Student: The target is a dehydrogenase from Pseudomonadota: MNDQQWFEYHLDQLLESLNKLEALPEFAPEHISETDELFLENFQHLIESMSTHSGDWYAEGQDVINQLVRLYPQHTHLASRDLFWFFGGDCLHFLDDEEIEFYQNMEELRFQAEQQGLHFDYEALKDRFGKTTH

The starting binder is a nanobody, numbered sequentially like the target: EVQLVESGGGVVQPGGSLRLSCAASGFVFRVYRMSWVRQAPGKGPEWVSSIGGGGGNILYADSVKGRFTISRDNSKNTLYLQMNSLRPEDTALYYCAKEKAGRRGRFDYSSQGTLVTVSS

Predicted complex (target, then binder):
């Protein structure tokens, strides 16, 4: 994956997370609170900022991931661990040392593959070397 | 400027099929839940179906479940409604609507509508 493909991969992960959040009963139109509406709006705005390459979307992403963890600890699994690494900053506090080492290795392998014009099959490498459970 | 432009309406016999399209522009289409709404002559708006930004979380009104299929192509910024086994009571003005950010079940933009008439 080149950098643009890597960016689009994480954007697709965010869209999947949004779909899962929207499917939760507490986010249904008849149950959704004002706090939940603001969080959903922030989530959608992040995806818009990334899609238009506008603003400081890395910082915006860090804020949204932190909001997910703080407001919805029962739903943090709806955001993949890839997103925690991708946004970085304070999000890295939620990753253990084994996960950090894994992501550092994946970034190195992606960089080497791109320099050599080789295919980088991230999902296959995650299955081979990753300990992504749940 | 948000624009929603629908097409595909017309006159069909009972049991017939139609496919409606809704072309979207002026916003990041794949972020937003989209809906089809219909308004029969002399009646208020009736929600028909909705689909989440990523193509999941599909919902149907009971009156159309099993006969209508909503879909979207985010690469073409287009929303679809495949209507099968049409009945006279499906006769209505059909329009697509964009859900407002964070506001589940509330729309901020809609198309003008395309007429679907189901009659012998």
């Amino acid at each position: 994956m080149n950098d643009q493909q890597w960016f689009e991969y994480h954007l697709d992960q965010l869209l999947e997370s949004l779909n899962k959040l929207e499917a939760l009963p507490e986010f249904a139109p008849e149950h959704i609170s004002e706090t939940d509406e603001l969080f959903l709006e922030n989530f959608q705005h992040l995806i818009e900022s990334m899609s238009t390459h506008s603003g400081d979307w890395y910082a915006e992403g860090q804020d949204v991931i932190n909001q997910l963890v703080r407001l919805y600890p029962q739903h943090t699994h709806l955001a993949s661990r890839d997103l925690f690494w991708f946004f970085g900053g304070d999000c890295l506090h939620f990753l253990d040392d084994e996960e950090i080492e894994f992501y550092q290795n994946m970034e190195e392998l992606r960089f080497q593959a791109e320099q050599q014009g080789l295919h980088f099959d991230y999902e296959a490498l995650k299955d081979r070397f990753g300990k992504t459970t749940h | 400027e948000v624009q929603l432009v629908e097409s595909g309406g017309g006159v069909v016999q009972p049991g017939g099929s139609l496919r409606l399209s809704c072309a979207a522009s002026g916003f990041v289409f794949r972020v937003y839940r989209m809906s089809w709404v219909r308004q029969a002559p002399g009646k208020g708006p009736e929600w028909v179906s909705s689909i989440g930004g990523g193509g999941g979380n599909i919902l149907y009104a009971d009156s159309v479940k099993g006969r209508f299929t909503i879909s979207r192509d985010n690469s073409k910024n287009t929303l679809y409604l495949q209507m099968n086994s049409l009945r006279p009571e499906d006769t209505a003005l059909y329009y697509c609507a964009k859900e407002k950010a964070g506001r589940r079940g509330r729309f901020d933009y809609s198309s003008q509508g395309t007429l679907v008439t189901v009659s012998s």

Tutor: All the structures and binding outcomes here are computed, not measured.

Student: Suppose we introduce G102S+G105L into the binder. What happens to binding?

Tutor: Predicted binding falls sharply, so the starting design remains our reference. Its G102 makes a backbone hydrogen bond to target Q44, and its G105 grazes target P29. The variant has no reliable bound structure. Added side chains may crowd or reshape this loop, but either mutation could be responsible.

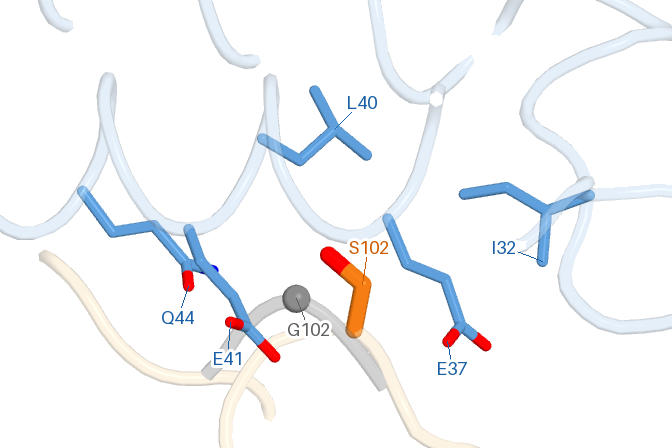
Binder G102S, with the old residue in gray, the new in orange, and target I32, E37, L40, E41 and Q44 in blue. Each close-up shows one of several predicted models, with close polar atoms joined by dashes; the text counts only contacts that most of the models share.

Student: Should G55A+N57L+R103K bind worse than the reference?

Tutor: No, it is predicted to bind better and becomes the reference. Binder N57 hydrogen-bonds to the backbone of target N19; leucine gives that up and rests against target E22 and A23. Binder K103 keeps arginine's salt bridge to target E37, while A55 makes no lasting contact. The new packing may help, but no mutation can be credited alone.

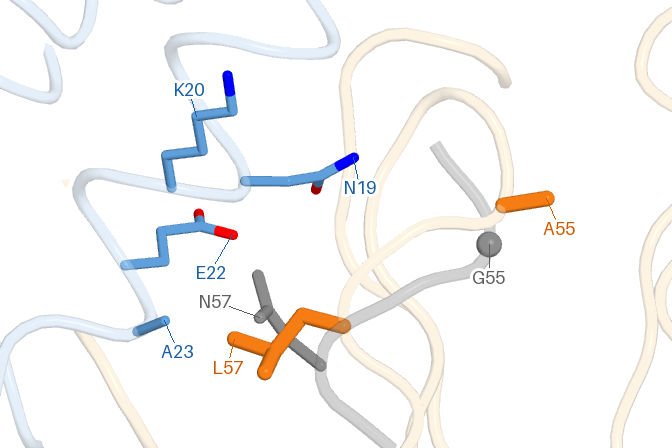
Binder N57L and G55A with target N19, K20, E22 and A23.

Student: True or false: V28I+R106K would cost the binder some binding.

Tutor: True, the predicted loss is large, and both are dropped. Binder V28 lies against target E48, whereas the larger isoleucine meets S51 and T52, and binder A101 gains contact with target Q44. Position 106 has no persistent target contact with either residue. The binder may sit differently, though an indirect effect of R106K is also possible.

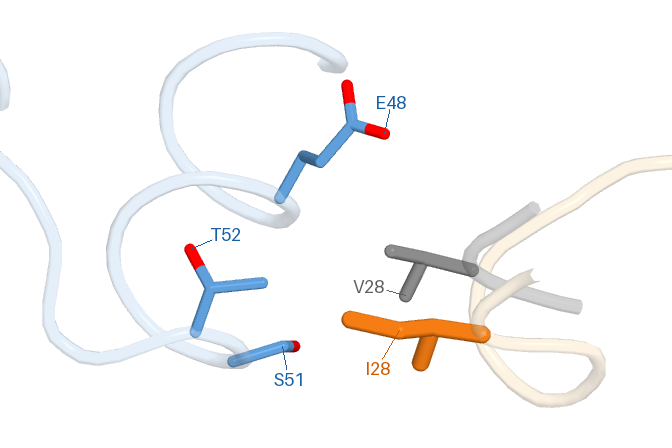
Binder V28I with target E48, S51 and T52.

Student: Is binding enhanced by G56R+R104K?

Tutor: No, predicted binding is greatly diminished, so the reference stands. Binder G56 only brushes target N19, but R104 hydrogen-bonds to the backbone of target E22 and F27 and presses against E22, P29 and L40. The variant cannot be placed with confidence. Lysine may fail to replace arginine's several hydrogen-bond donors, although the bulk added at 56 could also matter.

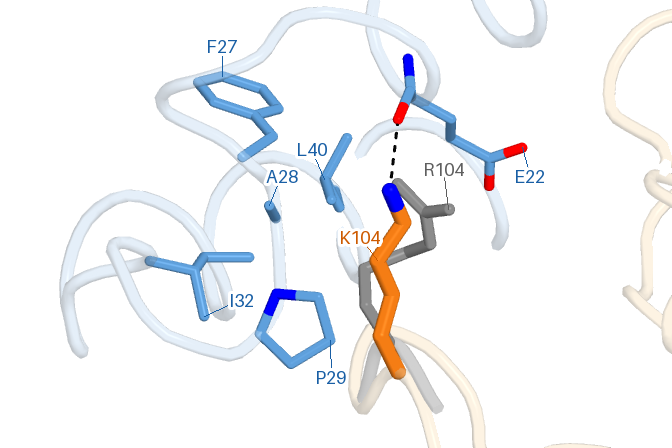
Binder R104K with target E22, F27, P29 and L40.

Student: What happens to binding with V31L+L57F+K103E?

Tutor: It drops steeply in the prediction, and none is kept. In the reference, V31 nestles among target Q44, I47 and E48, L57 meets target E22 and A23, and K103 pairs with target E37. No dependable pose emerges for the variant. Glutamate at 103 would plausibly repel E37, and the two larger hydrophobic side chains may not fit.

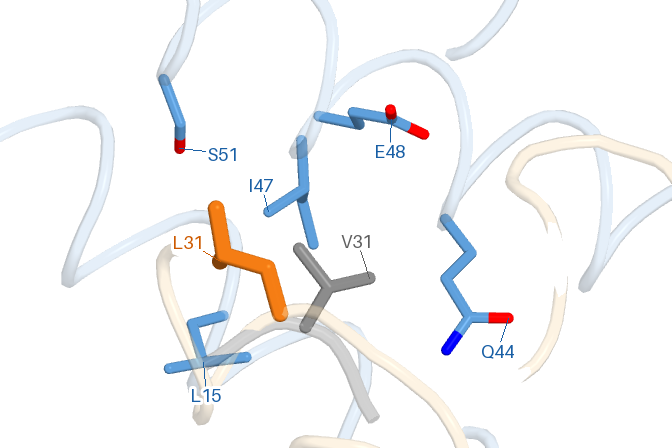
Binder V31L with target L15, Q44, I47, E48 and S51.

Student: Should A101T bind worse than the reference?

Tutor: Yes, it is predicted to be far worse, so alanine stays. Binder A101 lightly touches target E41 and Q44. Threonine hydrogen-bonds to target E48, but binder V28 loses its packing against E48, and V31 loses its packing against Q44 and E48 while reaching target L15. The new bond seems to come with a shifted, poorer fit.

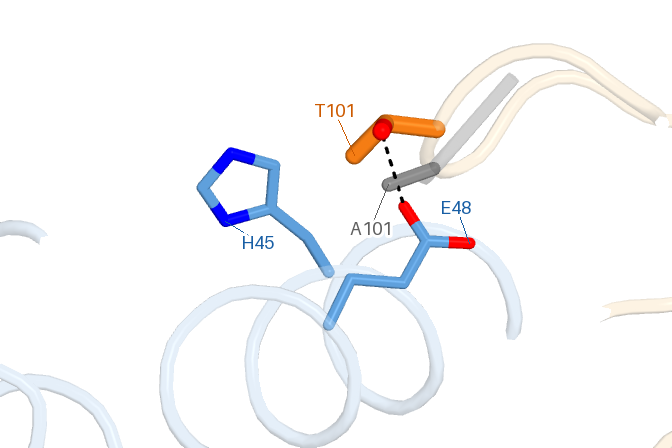
Binder A101T with target H45 and E48, the old binder overlaid on the new pose.

Student: True or false: A55G+L57G would cost some binding.

Tutor: False; it gains predicted binding and is the new reference, retaining K103. Position 55 has no stable contact either way. Binder G57 gives up leucine's packing against target E22 and A23 and merely skims N19, while binder R30 gains contact with target L11. These contacts don't readily explain the gain; perhaps glycine lets the loop settle more comfortably.

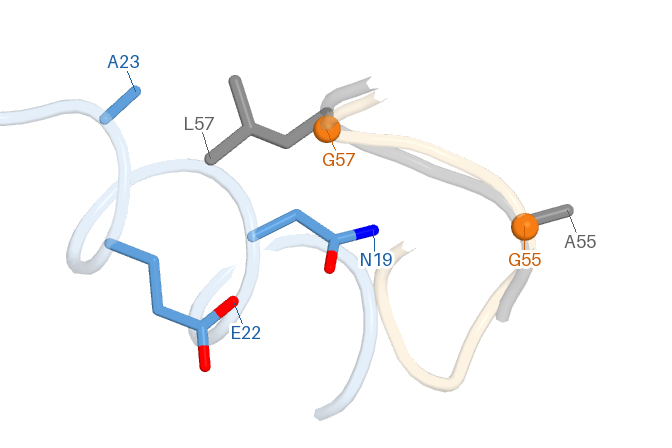
Binder L57G and A55G with target N19, E22 and A23.

Student: Does R30I enhance binding?

Tutor: Yes, modelled binding is enhanced, and I30 joins the reference. Binder R30 forms a salt bridge with target E8, contacts L11 and hydrogen-bonds to S51. Isoleucine instead leans on target L15, and the hydrogen bond from binder Y32 to target E48 disappears. A compact hydrophobic contact apparently outweighs these polar interactions, which must compete with water.

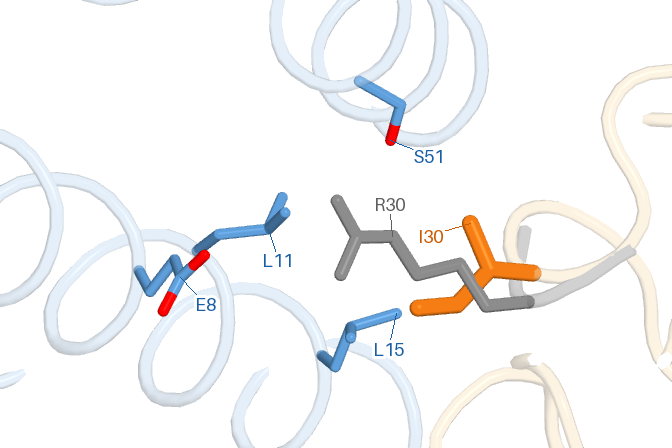
Binder R30I with target E8, L11, L15 and S51.

Student: Suppose we put A101T into this reference. What happens?

Tutor: Predicted binding stays about level, and alanine is retained. Threonine turns a glancing contact with target E41 into packing, while binder V31 loses its backbone hydrogen bond to target Q44. The same mutation is very costly in the earlier background, so its effect appears to depend on the rest of the binder.

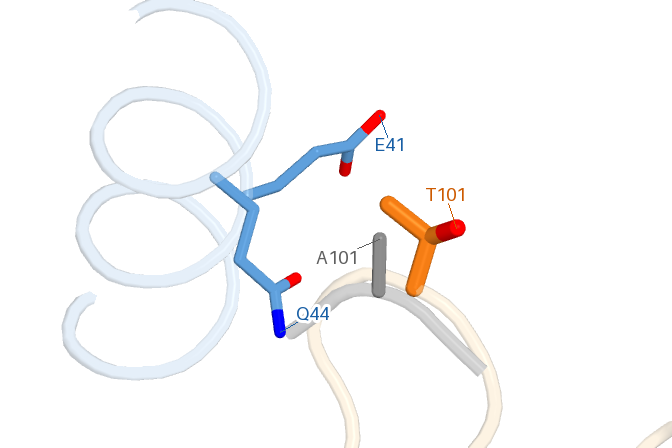
Binder A101T with target E41 and Q44.

Student: Should V31L+G102N bind worse than the reference?

Tutor: Yes, much worse by prediction, and neither is carried forward. Binder V31 and G102 both hydrogen-bond to target Q44 through their backbones, and the variant has no trustworthy pose. Larger side chains might keep those backbones from approaching the helix, though we cannot separate the two effects.

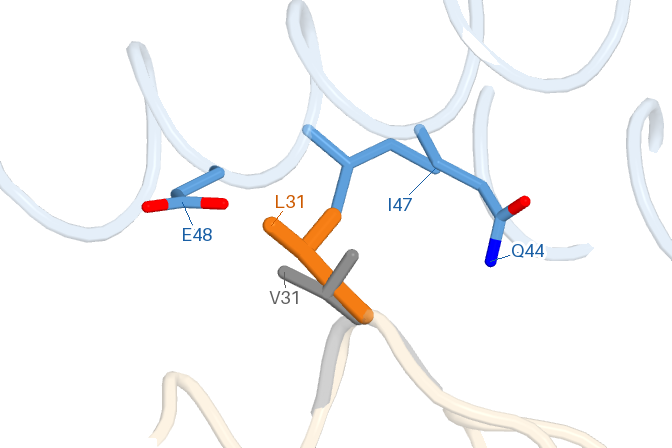
Binder V31L with target Q44, I47 and E48, the variant overlaid on the earlier design's pose.

Student: True or false: G56T+G57E would weaken binding.

Tutor: True, some predicted binding is lost, so both glycines stay. Each brushes target N19, whereas T56 finds no steady partner and E57 grazes target E22. Binder R33 loses its salt bridge to E22, and V31 loses its bond to target Q44 and packing against E48. Binder V28 and Y32 gain contacts, apparently without compensating. Placing an acid beside E22 may be part of the problem.

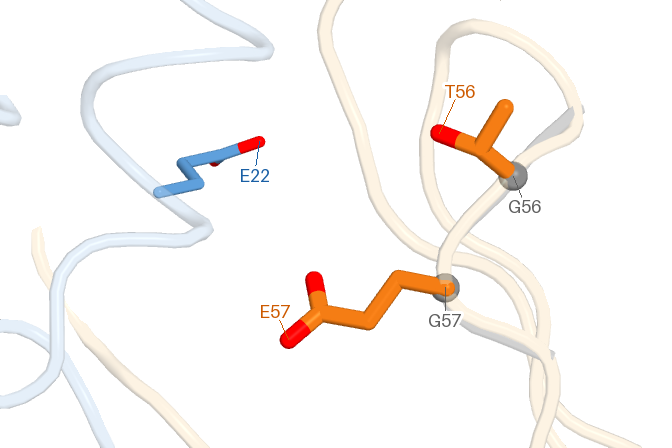
Binder G57E and G56T with target E22, the old binder overlaid on the new pose.

Student: Is binding enhanced by G56Q?

Tutor: No, computed binding is essentially unaltered, and the reference keeps G56. Glutamine reaches target E16, where glycine only skims N19. Binder R33 and L59 also gain packing against target E22 and A23 respectively, and the G54 backbone hydrogen-bonds to target N19. Additional contacts need not make a better design.

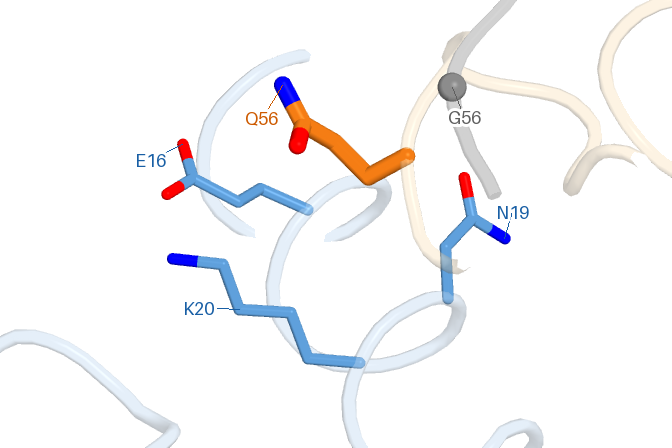
Binder G56Q with target E16, N19 and K20.

Student: What happens if we introduce V31Q+E99Y?

Tutor: Expected binding decreases greatly, so both are discarded. The variant puts a longer, polar residue where binder V31 meets target Q44, I47 and E48, and it yields no convincing pose. Removing binder E99's negative charge near target E22 sounds helpful, but any benefit may be overwhelmed by tyrosine's bulk or the loss of valine.

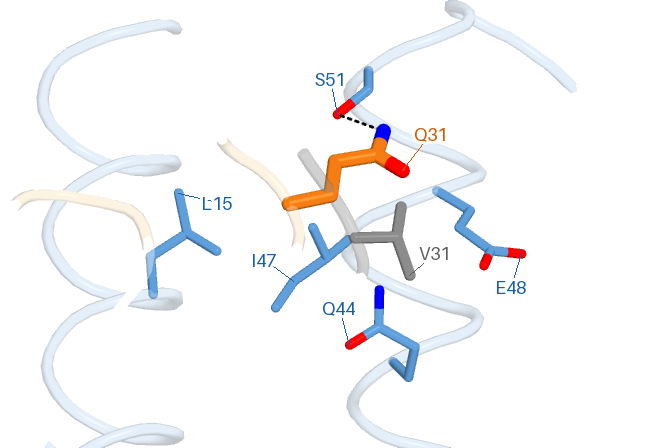
Binder V31Q with target L15, Q44, I47, E48 and S51.

Student: Should Y32H+G57N bind worse than the reference?

Tutor: Yes, it is predicted to be worse, and the reference holds. Binder Y32 lightly touches target Q44 and E48, while histidine makes no consistent contact. Binder N57 trades glycine's faint contact with target N19 for a hydrogen bond to the E22 backbone and packing against A23. Binder V31 also loses its bond to Q44. The contacts don't reveal which mutation matters more.

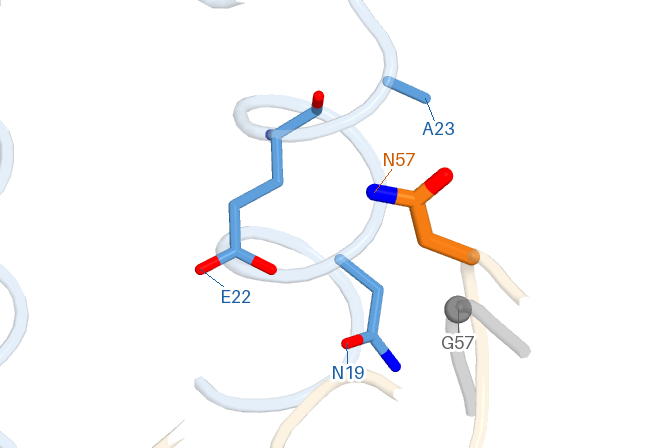
Binder G57N with target N19, E22 and A23.

Student: True or false: A101R would cost the binder some binding.

Tutor: False; predicted binding is retained at about the same level, so A101 stays. Arginine lies along target E41 and Q44, which alanine hardly reaches, and forms a salt bridge with E48. Losing binder V31's backbone bond to Q44, or restraining a long side chain, may offset those gains.

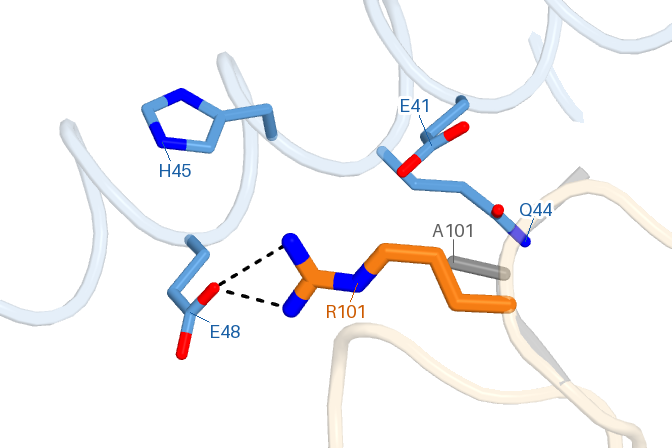
Binder A101R with target E41, Q44, H45 and E48.

Student: Which design is best overall?

Tutor: The one carrying R30I+N57G+R103K relative to the start. It is predicted to bind far better, with a confidently modelled interface: EVQLVESGGGVVQPGGSLRLSCAASGFVFIVYRMSWVRQAPGKGPEWVSSIGGGGGGILYADSVKGRFTISRDNSKNTLYLQMNSLRPEDTALYYCAKEKAGKRGRFDYSSQGTLVTVSS

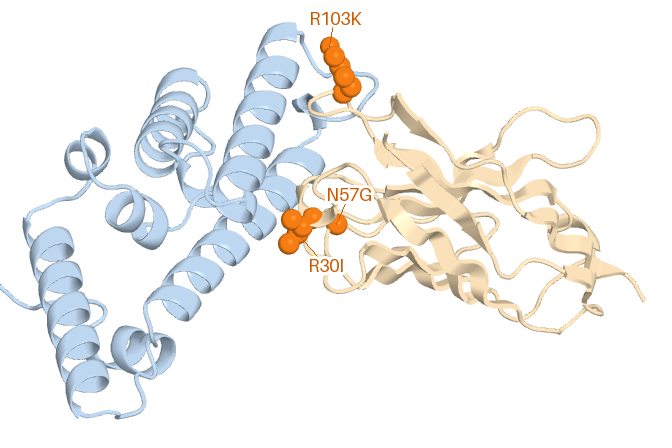
The final complex, with the target in pale blue, the binder in pale orange, and side chains that differ from the start as orange spheres.

Student: So what does this target want from a binder?

Tutor: The predictions favor compact hydrophobic side chains against its helices: binder V28 on target E48, I30 on L15, and V31 among Q44, I47 and E48. Isoleucine at 30 is the only improvement isolated by a single mutation. They also favor positive residues facing its acids, with binder R33 at target E22 and K103 at E37, while binder R104 grips the backbone of target E22 and F27.

Glycine appears to suit binder position 57, and also 102, whose backbone meets target Q44. In the best design, binder 56 tolerates glutamine and 101 tolerates threonine or arginine, without predicted benefit.

The predictions argue against enlarging binder 28, 31, 102 or 105, replacing R104, or putting an acid at 57 or 103, though each of those warnings rests on variants with several mutations.